The starting design was an 85-residue helical minibinder against perlucin-like protein isoform X1 from scallops (Pectinidae).

Target sequence: MKIFLFVLLVLYTKIEKASGNCRDGWESYNNKCYLFSHEKTSWSEASAFCTALHSHLATVLSANEHNYIISAIHHHTGASLNDYWIDGTDEEVESVWRWASTDEEFVTYIKWGRNQPDQAQGGSCLLLWSSDNYLMGDGDCTAHLKFICQTTSSSFDSEIVG

Starting binder: SFEEAMRLAKEIDVLIDESFEEFDKSKSEKAREEAKKLFAKVRDLMLKLILRAIRNGGEPDDESVEILKEVIDTLKEIIEILRSN

A model of the two together, with the target as the first chain:
């Protein structure tokens, strides 16, 4: 890791705090913590960013979690429409969607938007599609979208010992 | 330049420590609430820096330097608000 990036990560950890919930700036839902990006980037860069923050791109495992995320996006976005990368891909086996952060975990909850997925457009990364109320779509992994990082809530482990 | 970016990062390190010290000393709830909003801005700027660095192979660019300066200015504002109560 280049020294400038390392220094930034150290400085960031100094300005975030944990109080038994999520780190400051992260939103809590059902034992998970979520960061909604303000910046747009490619899927691979988004994944690297979440990893650098000791997290991963969001997995969406249930309708309740999906609905929470939709509500949270509306809160952050207001009237602006922004698509969001999440963790799913079918890069290894086309049309077989997996959560990239857990290579063995197949995507069993998917709620596709209208006309999704569209493999003919070269898409292989999963996103929340703003034009269809953040139902799921697939897209070109090199497109620059906002993204969501996720980690497990450590409300009892915020004071983790070693 | 890299040297300028690293100098600014070192200044930020000092200002973060100072801003938390002043936050802990302050007895003004109004000042503390305003400081929390500015700390949120600092967090957002730092995340922007991290993403830019990831995109740029771990190196700063000219925009990184401008964002670092904005972080410094924001931290100084936090300290001023907390000291003035």
């Amino acid at each position: 890791m280049k020294i400038f990036l390392f220094v930034l990560l150290v400085l960031y950890t100094k300005i975030e705090k944990a109080s038994g919930n999520c780190r400051d700036g992260w939103e809590s839902y059902n034992n998970k913590c979520y960061l909604f990006s303000h910046e747009k980037t490619s899927w691979s860069e988004a994944s690297a960013f979440c990893t650098a923050l000791h997290s991963h791109l969001a997995t969406v495992l249930s309708a309740n979690e999906h609905n929470y995320i939709i509500s949270a996006i509306h809160h952050h976005t207001g009237a602006s429409l922004n698509d969001y990368w999440i963790d799913g891909t079918d890069e290894e086996v086309e049309s077989v969607w997996r959560w990239a952060s857990t290579d063995e975990e197949f995507v069993t909850y998917i709620k596709w938007g209208r006309n999704q997925p569209d493999q003919a457009q070269g898409g292989s990364c999963l996103l929340l599609w703003s034009s269809d109320n953040y139902l799921m779509g697939d897209g070109d992994c090199t497109a620059h979208l906002k993204f969501i990082c996720q980690t497990t809530s450590s409300s009892f482990d915020s004071e983790i010992v070693g | 330049s890299f040297e300028e970016a690293m100098r600014l990062a070192k200044e930020i390190d000092v200002l973060i420590d100072e801003s938390f010290e002043e936050f802990d000393k302050s007895k003004s709830e109004k000042a503390r609430e305003e400081a929390k909003k500015l700390f949120a801005k600092v967090r957002d700027l730092m995340l922007k820096l991290i993403l830019r660095a990831i995109r740029n192979g771990g190196e700063p660019d000219d925009e990184s330097v401008e964002i670092l300066k904005e972080v410094i200015d924001t931290l100084k504002e936090i300290i001023e608000i907390l000291r003035s109560n």

Binder helices 1 and 2 cradled the target's hydrophobic N-terminal helix, covering its F4, L8, L11, Y12 and I15. Helix 2 also reached a patch around target F49. Salt bridges tied binder D13 and D17 to target K14, binder R43 to target D24, binder R55 to target E45, and binder E59 to target K2. All structures and binding outcomes here were computed predictions, not measurements.

## Variant 1: positions 17, 48 and 68

After changing D to A at position 17, K to E at position 48 and L to F at position 68, the binder was predicted to bind more loosely. The new ring on helix 3 reached target L8 as well as F4, but position 17 lost its salt bridge to target K14, and position 48 left target E39, plausibly through charge repulsion.

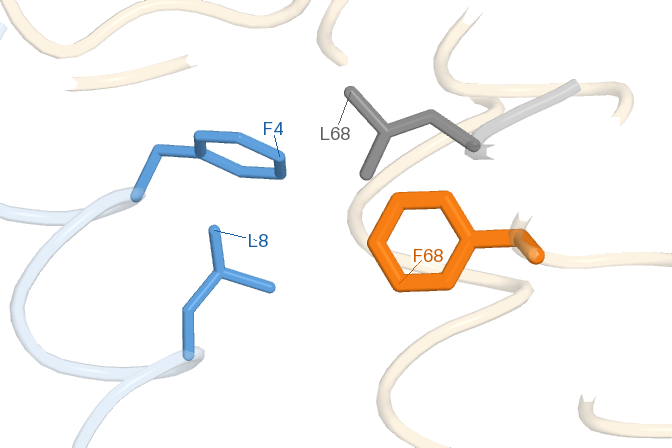
L to F at position 68 beside target F4 and L8, with the old side chain gray, the new one orange and target residues blue. Throughout, dashed lines are the polar contacts of just the one model drawn; the description keeps to bonds found in a majority of the models.

## Variant 2: position 5

The variant with A to L at position 5 brought no predicted gain or loss and was set aside. Either side chain touched only target F4 from helix 1, so the extra bulk found no new partner.

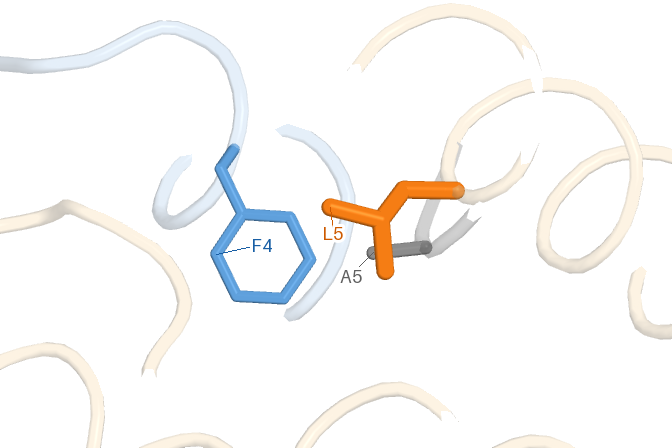
A to L at position 5, beside target F4.

## Variant 3: positions 9, 50 and 60

Following A to Y at position 9, I to L at position 50 and P to K at position 60, binding was expected to be far weaker. No reliable pose emerged to explain why. Binder I50 had sat among target L8, L9, Y12 and F49, where shape may matter, but any of the changes could be responsible.

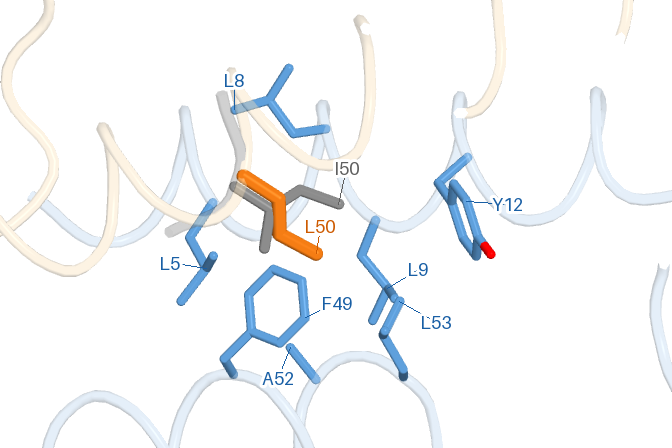
I to L at position 50, among target L8, L9, Y12 and F49.

## Variant 4: positions 13 and 53

After D to E at position 13 and A to G at position 53, the binder was predicted to bind as before, and neither change was kept. Glutamate preserved the salt bridge to target K14, while glycine gave up alanine's contacts with target F4 and L5.

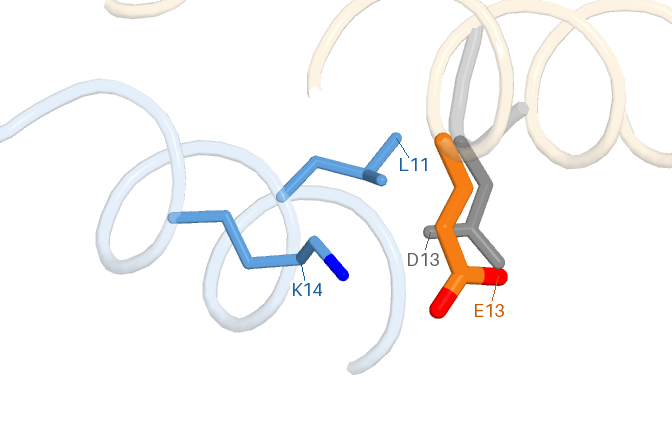
D to E at position 13, beside target L11 and K14.

## Variant 5: positions 9 and 53

The variant with A to L at position 9 and A to S at position 53 was a keeper, predicted to bind better, and became the best design so far. On helix 1, alanine 9 had only grazed target V7 and L11, whereas leucine nestled against target F4, V7, L8 and L11. Serine 53 retained target F4 but lost target L5. Filling a hydrophobic gap is the likelier explanation, though neither change was tested alone.

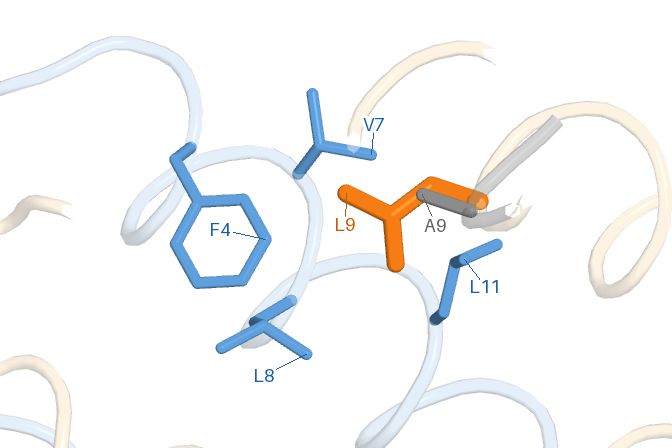
A to L at position 9, among target F4, V7, L8 and L11.

## Variant 6: positions 26, 44 and 47

Following S to V at position 26, D to N at position 44 and L to H at position 47, the binder was expected to hold more tightly, and all three were carried forward. On helix 2, histidine kept leucine's contacts with target Y12, L35 and F49 and added a hydrogen bond to that tyrosine. Asparagine 44 settled against target H38, while loop position 26 stayed off the interface. Either new interaction could have helped.

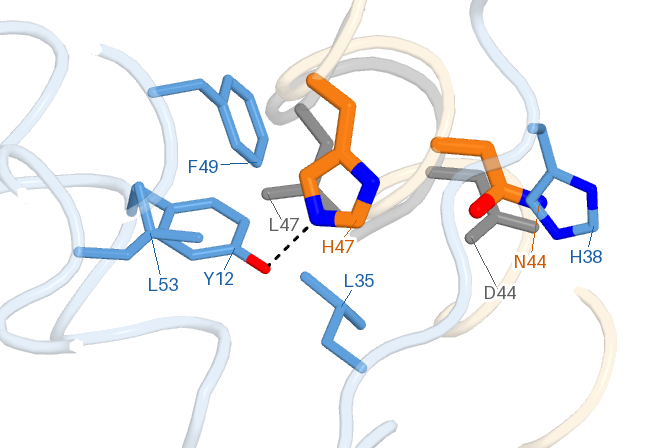
L to H at position 47 and D to N at position 44, with target Y12, L35, H38 and F49.

## Variant 7: position 13

After D to A at position 13, predicted binding was far looser than for the best design so far. Alanine still touched target L11 but could not pair with target K14. Since glutamate had been tolerated here, negative charge probably mattered more than side-chain length.

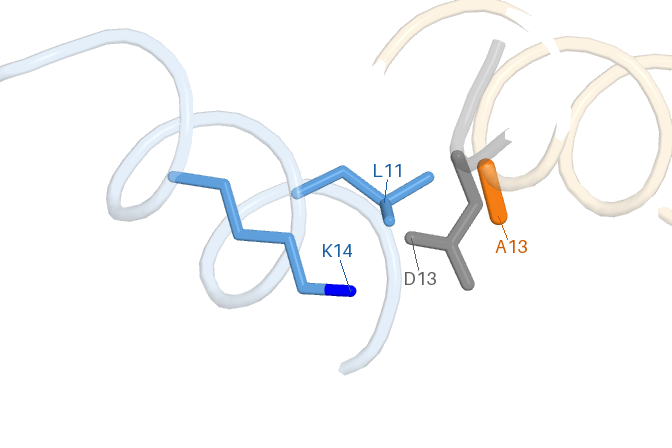
D to A at position 13, beside target L11 and K14.

## Variant 8: positions 6 and 54

The variant with M to F at position 6 and I to Y at position 54 was dropped, with far worse predicted binding. Methionine had lain against target F4 and V7, and isoleucine against target A48 and F49. The rings may have been too bulky, but there was no trustworthy pose to check.

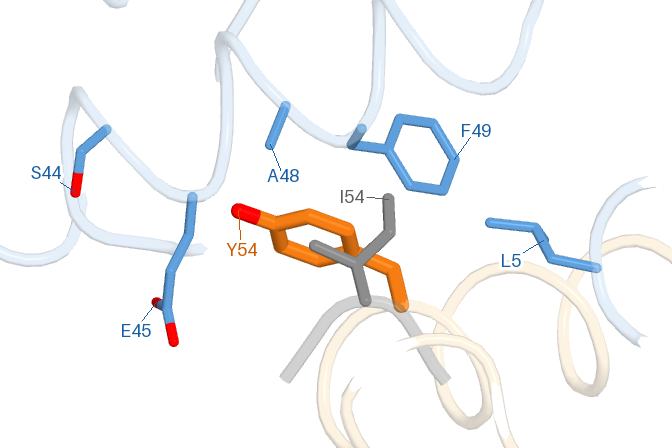
I to Y at position 54, near target L5, E45, A48 and F49.

## Variant 9: position 68

Following L to H at position 68, the binder was expected to bind far less tightly and could not be placed with confidence. Leucine had reached from helix 3 to target F4. A polar ring probably suited that greasy spot, or the binder's own core, poorly.

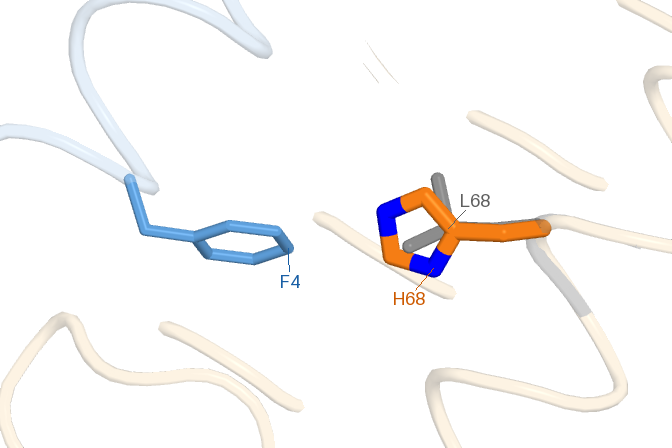
L to H at position 68 near target F4, with the variant laid onto the earlier pose.

## Variant 10: positions 46, 51 and 54

After M to W at position 46, L to M at position 51 and I to A at position 54, modelled binding was far looser and the pose shifted. Tryptophan spread along the target helix and hydrogen-bonded to the backbone of target L8, but positions 51 and 54 both let go of the patch around target F49. The added contacts apparently could not compensate.

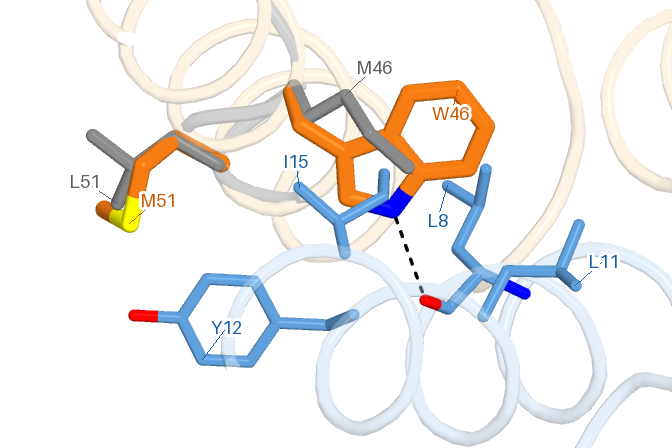
M to W at position 46 and L to M at position 51, with target L8, L11, Y12 and I15 and the old binder laid onto the new pose.

## Variant 11: positions 5, 17 and 60

The variant with A to R at position 5, D to Y at position 17 and P to K at position 60 was dropped, as computed binding was far worse. It put positive charges at positions that had touched hydrophobic target F4 and removed an acid paired with target K14. Without a dependable pose, both explanations remained guesses.

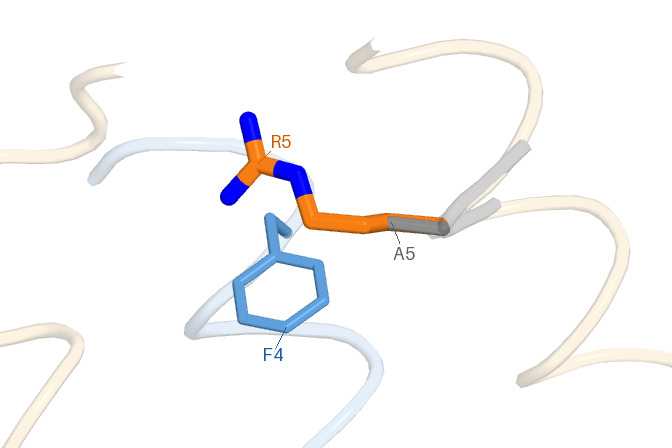
A to R at position 5 near target F4, with the variant laid onto the earlier pose.

## Variant 12: position 48

Following K to R at position 48, the binder was predicted to bind more tightly and became the best design so far. Both side chains rested against target E39 from helix 2, so the contacts did not explain the gain. Arginine's broader charged group may suit that acid better.

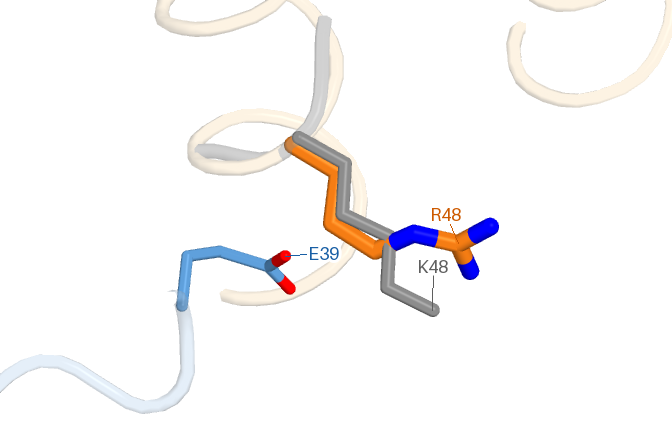
K to R at position 48, beside target E39.

## Variant 13: positions 9, 53 and 54

After L to F at position 9, S to P at position 53 and I to S at position 54, predicted binding fell steeply, leaving no credible pose. Phenylalanine may have crowded the target helix, proline may have distorted binder helix 2, and serine offered little to cover target A48 and F49.

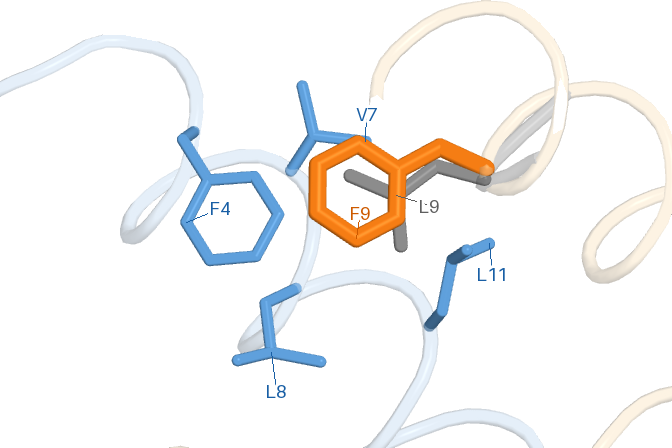
L to F at position 9 among target F4, V7, L8 and L11, with the variant laid onto the earlier pose.

## Variant 14: position 49

The variant with L to N at position 49 was discarded for far worse predicted binding. Asparagine still touched target L8 from helix 2, but an amide is presumably a poor partner for leucine. Nearby, binder L9 lost target L8 and binder M6 lost target V7.

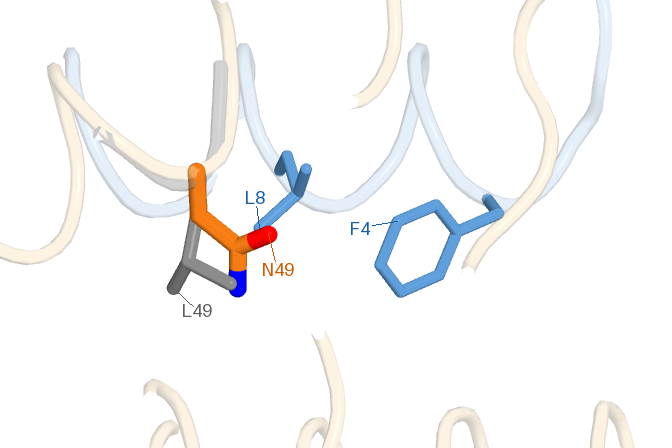
L to N at position 49 near target F4 and L8, with the old binder laid onto the new pose.

## Variant 15: position 47

Following H to P at position 47, binding was expected to be much weaker. Proline still met target Y12 and F49 but lost the hydrogen bond and the contact with target L35. Lacking a backbone NH, it probably also strained helix 2.

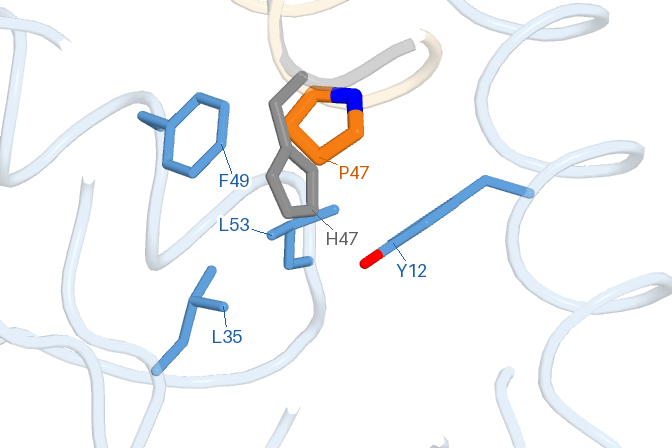
H to P at position 47, among target Y12, L35, F49 and L53.

## Variant 16: positions 2, 43 and 60

After F to H at position 2, R to I at position 43 and P to F at position 60, the binder was predicted to bind more loosely. Histidine only brushed target I3, and isoleucine hardly reached target Y12, I15 and D24, where arginine had rested. Position 60 stayed on target F4. Thinner packing could explain the decline.

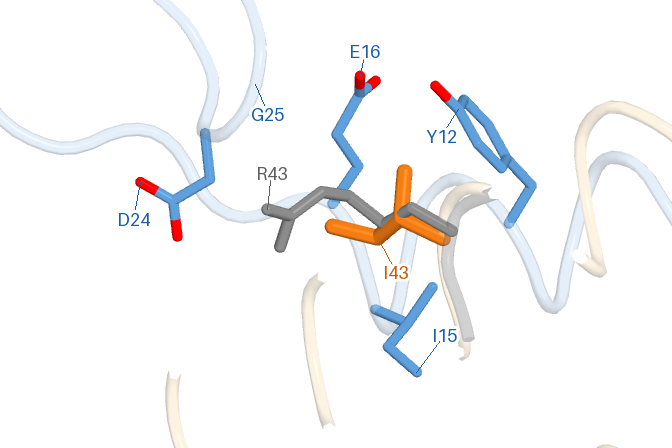
R to I at position 43, near target Y12, I15, E16 and D24.

## Variant 17: position 43

The variant with R to Y at position 43 was dropped, with far worse modelled binding. Tyrosine kept target Y12 and D24 but traded target I15 for E16. That acidic neighborhood may favor a long, positive side chain, even though arginine's original salt bridge was absent from the best design so far.

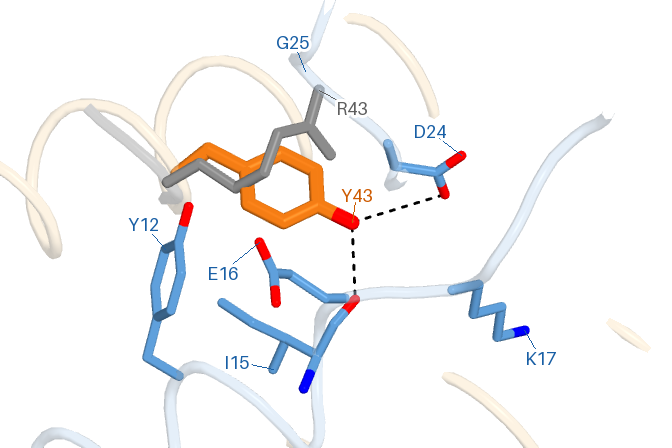
R to Y at position 43, near target Y12, I15, E16 and D24.

## The final design and what the target wants

Variant 12 was the overall best, with a confidently modelled interface and far better predicted binding than the start. It carried A to L at position 9, S to V at position 26, D to N at position 44, L to H at position 47, K to R at position 48 and A to S at position 53.

Final binder: SFEEAMRLLKEIDVLIDESFEEFDKVKSEKAREEAKKLFAKVRNLMHRLILRSIRNGGEPDDESVEILKEVIDTLKEIIEILRSN

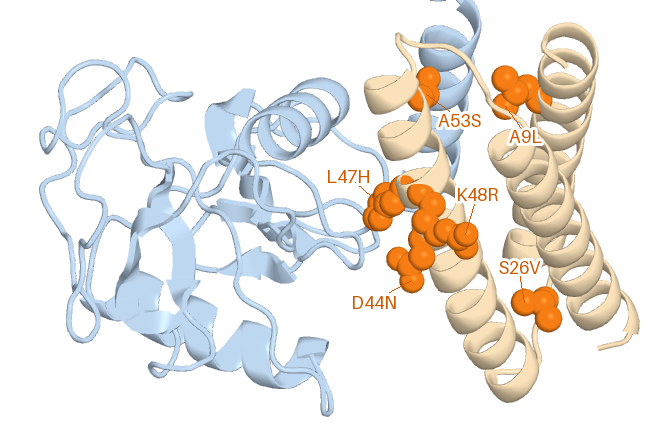
The final complex, with the target pale blue, the binder pale orange and side chains that differ from the start as orange spheres.

The predictions favored a hydrophobic cradle for the target's N-terminal helix, with leucines at binder positions 9, 49 and 68. Binder I50, L51 and I54 covered the target F49 patch, though none was changed alone. Around that core, the favored binder residues were an acid at 13 (and probably 17) facing target K14, arginine at 43 and 48 near target acids, and, as part of a combined gain, histidine at 47 facing target Y12 and asparagine at 44 facing target H38.

The predictions argued against polar residues at binder positions 49 and 68, losing the charge at 13 or 43, and proline within helix 2. Aromatic rings at 9 and replacements for isoleucine at 54 also fared poorly, but only ever appeared alongside other changes.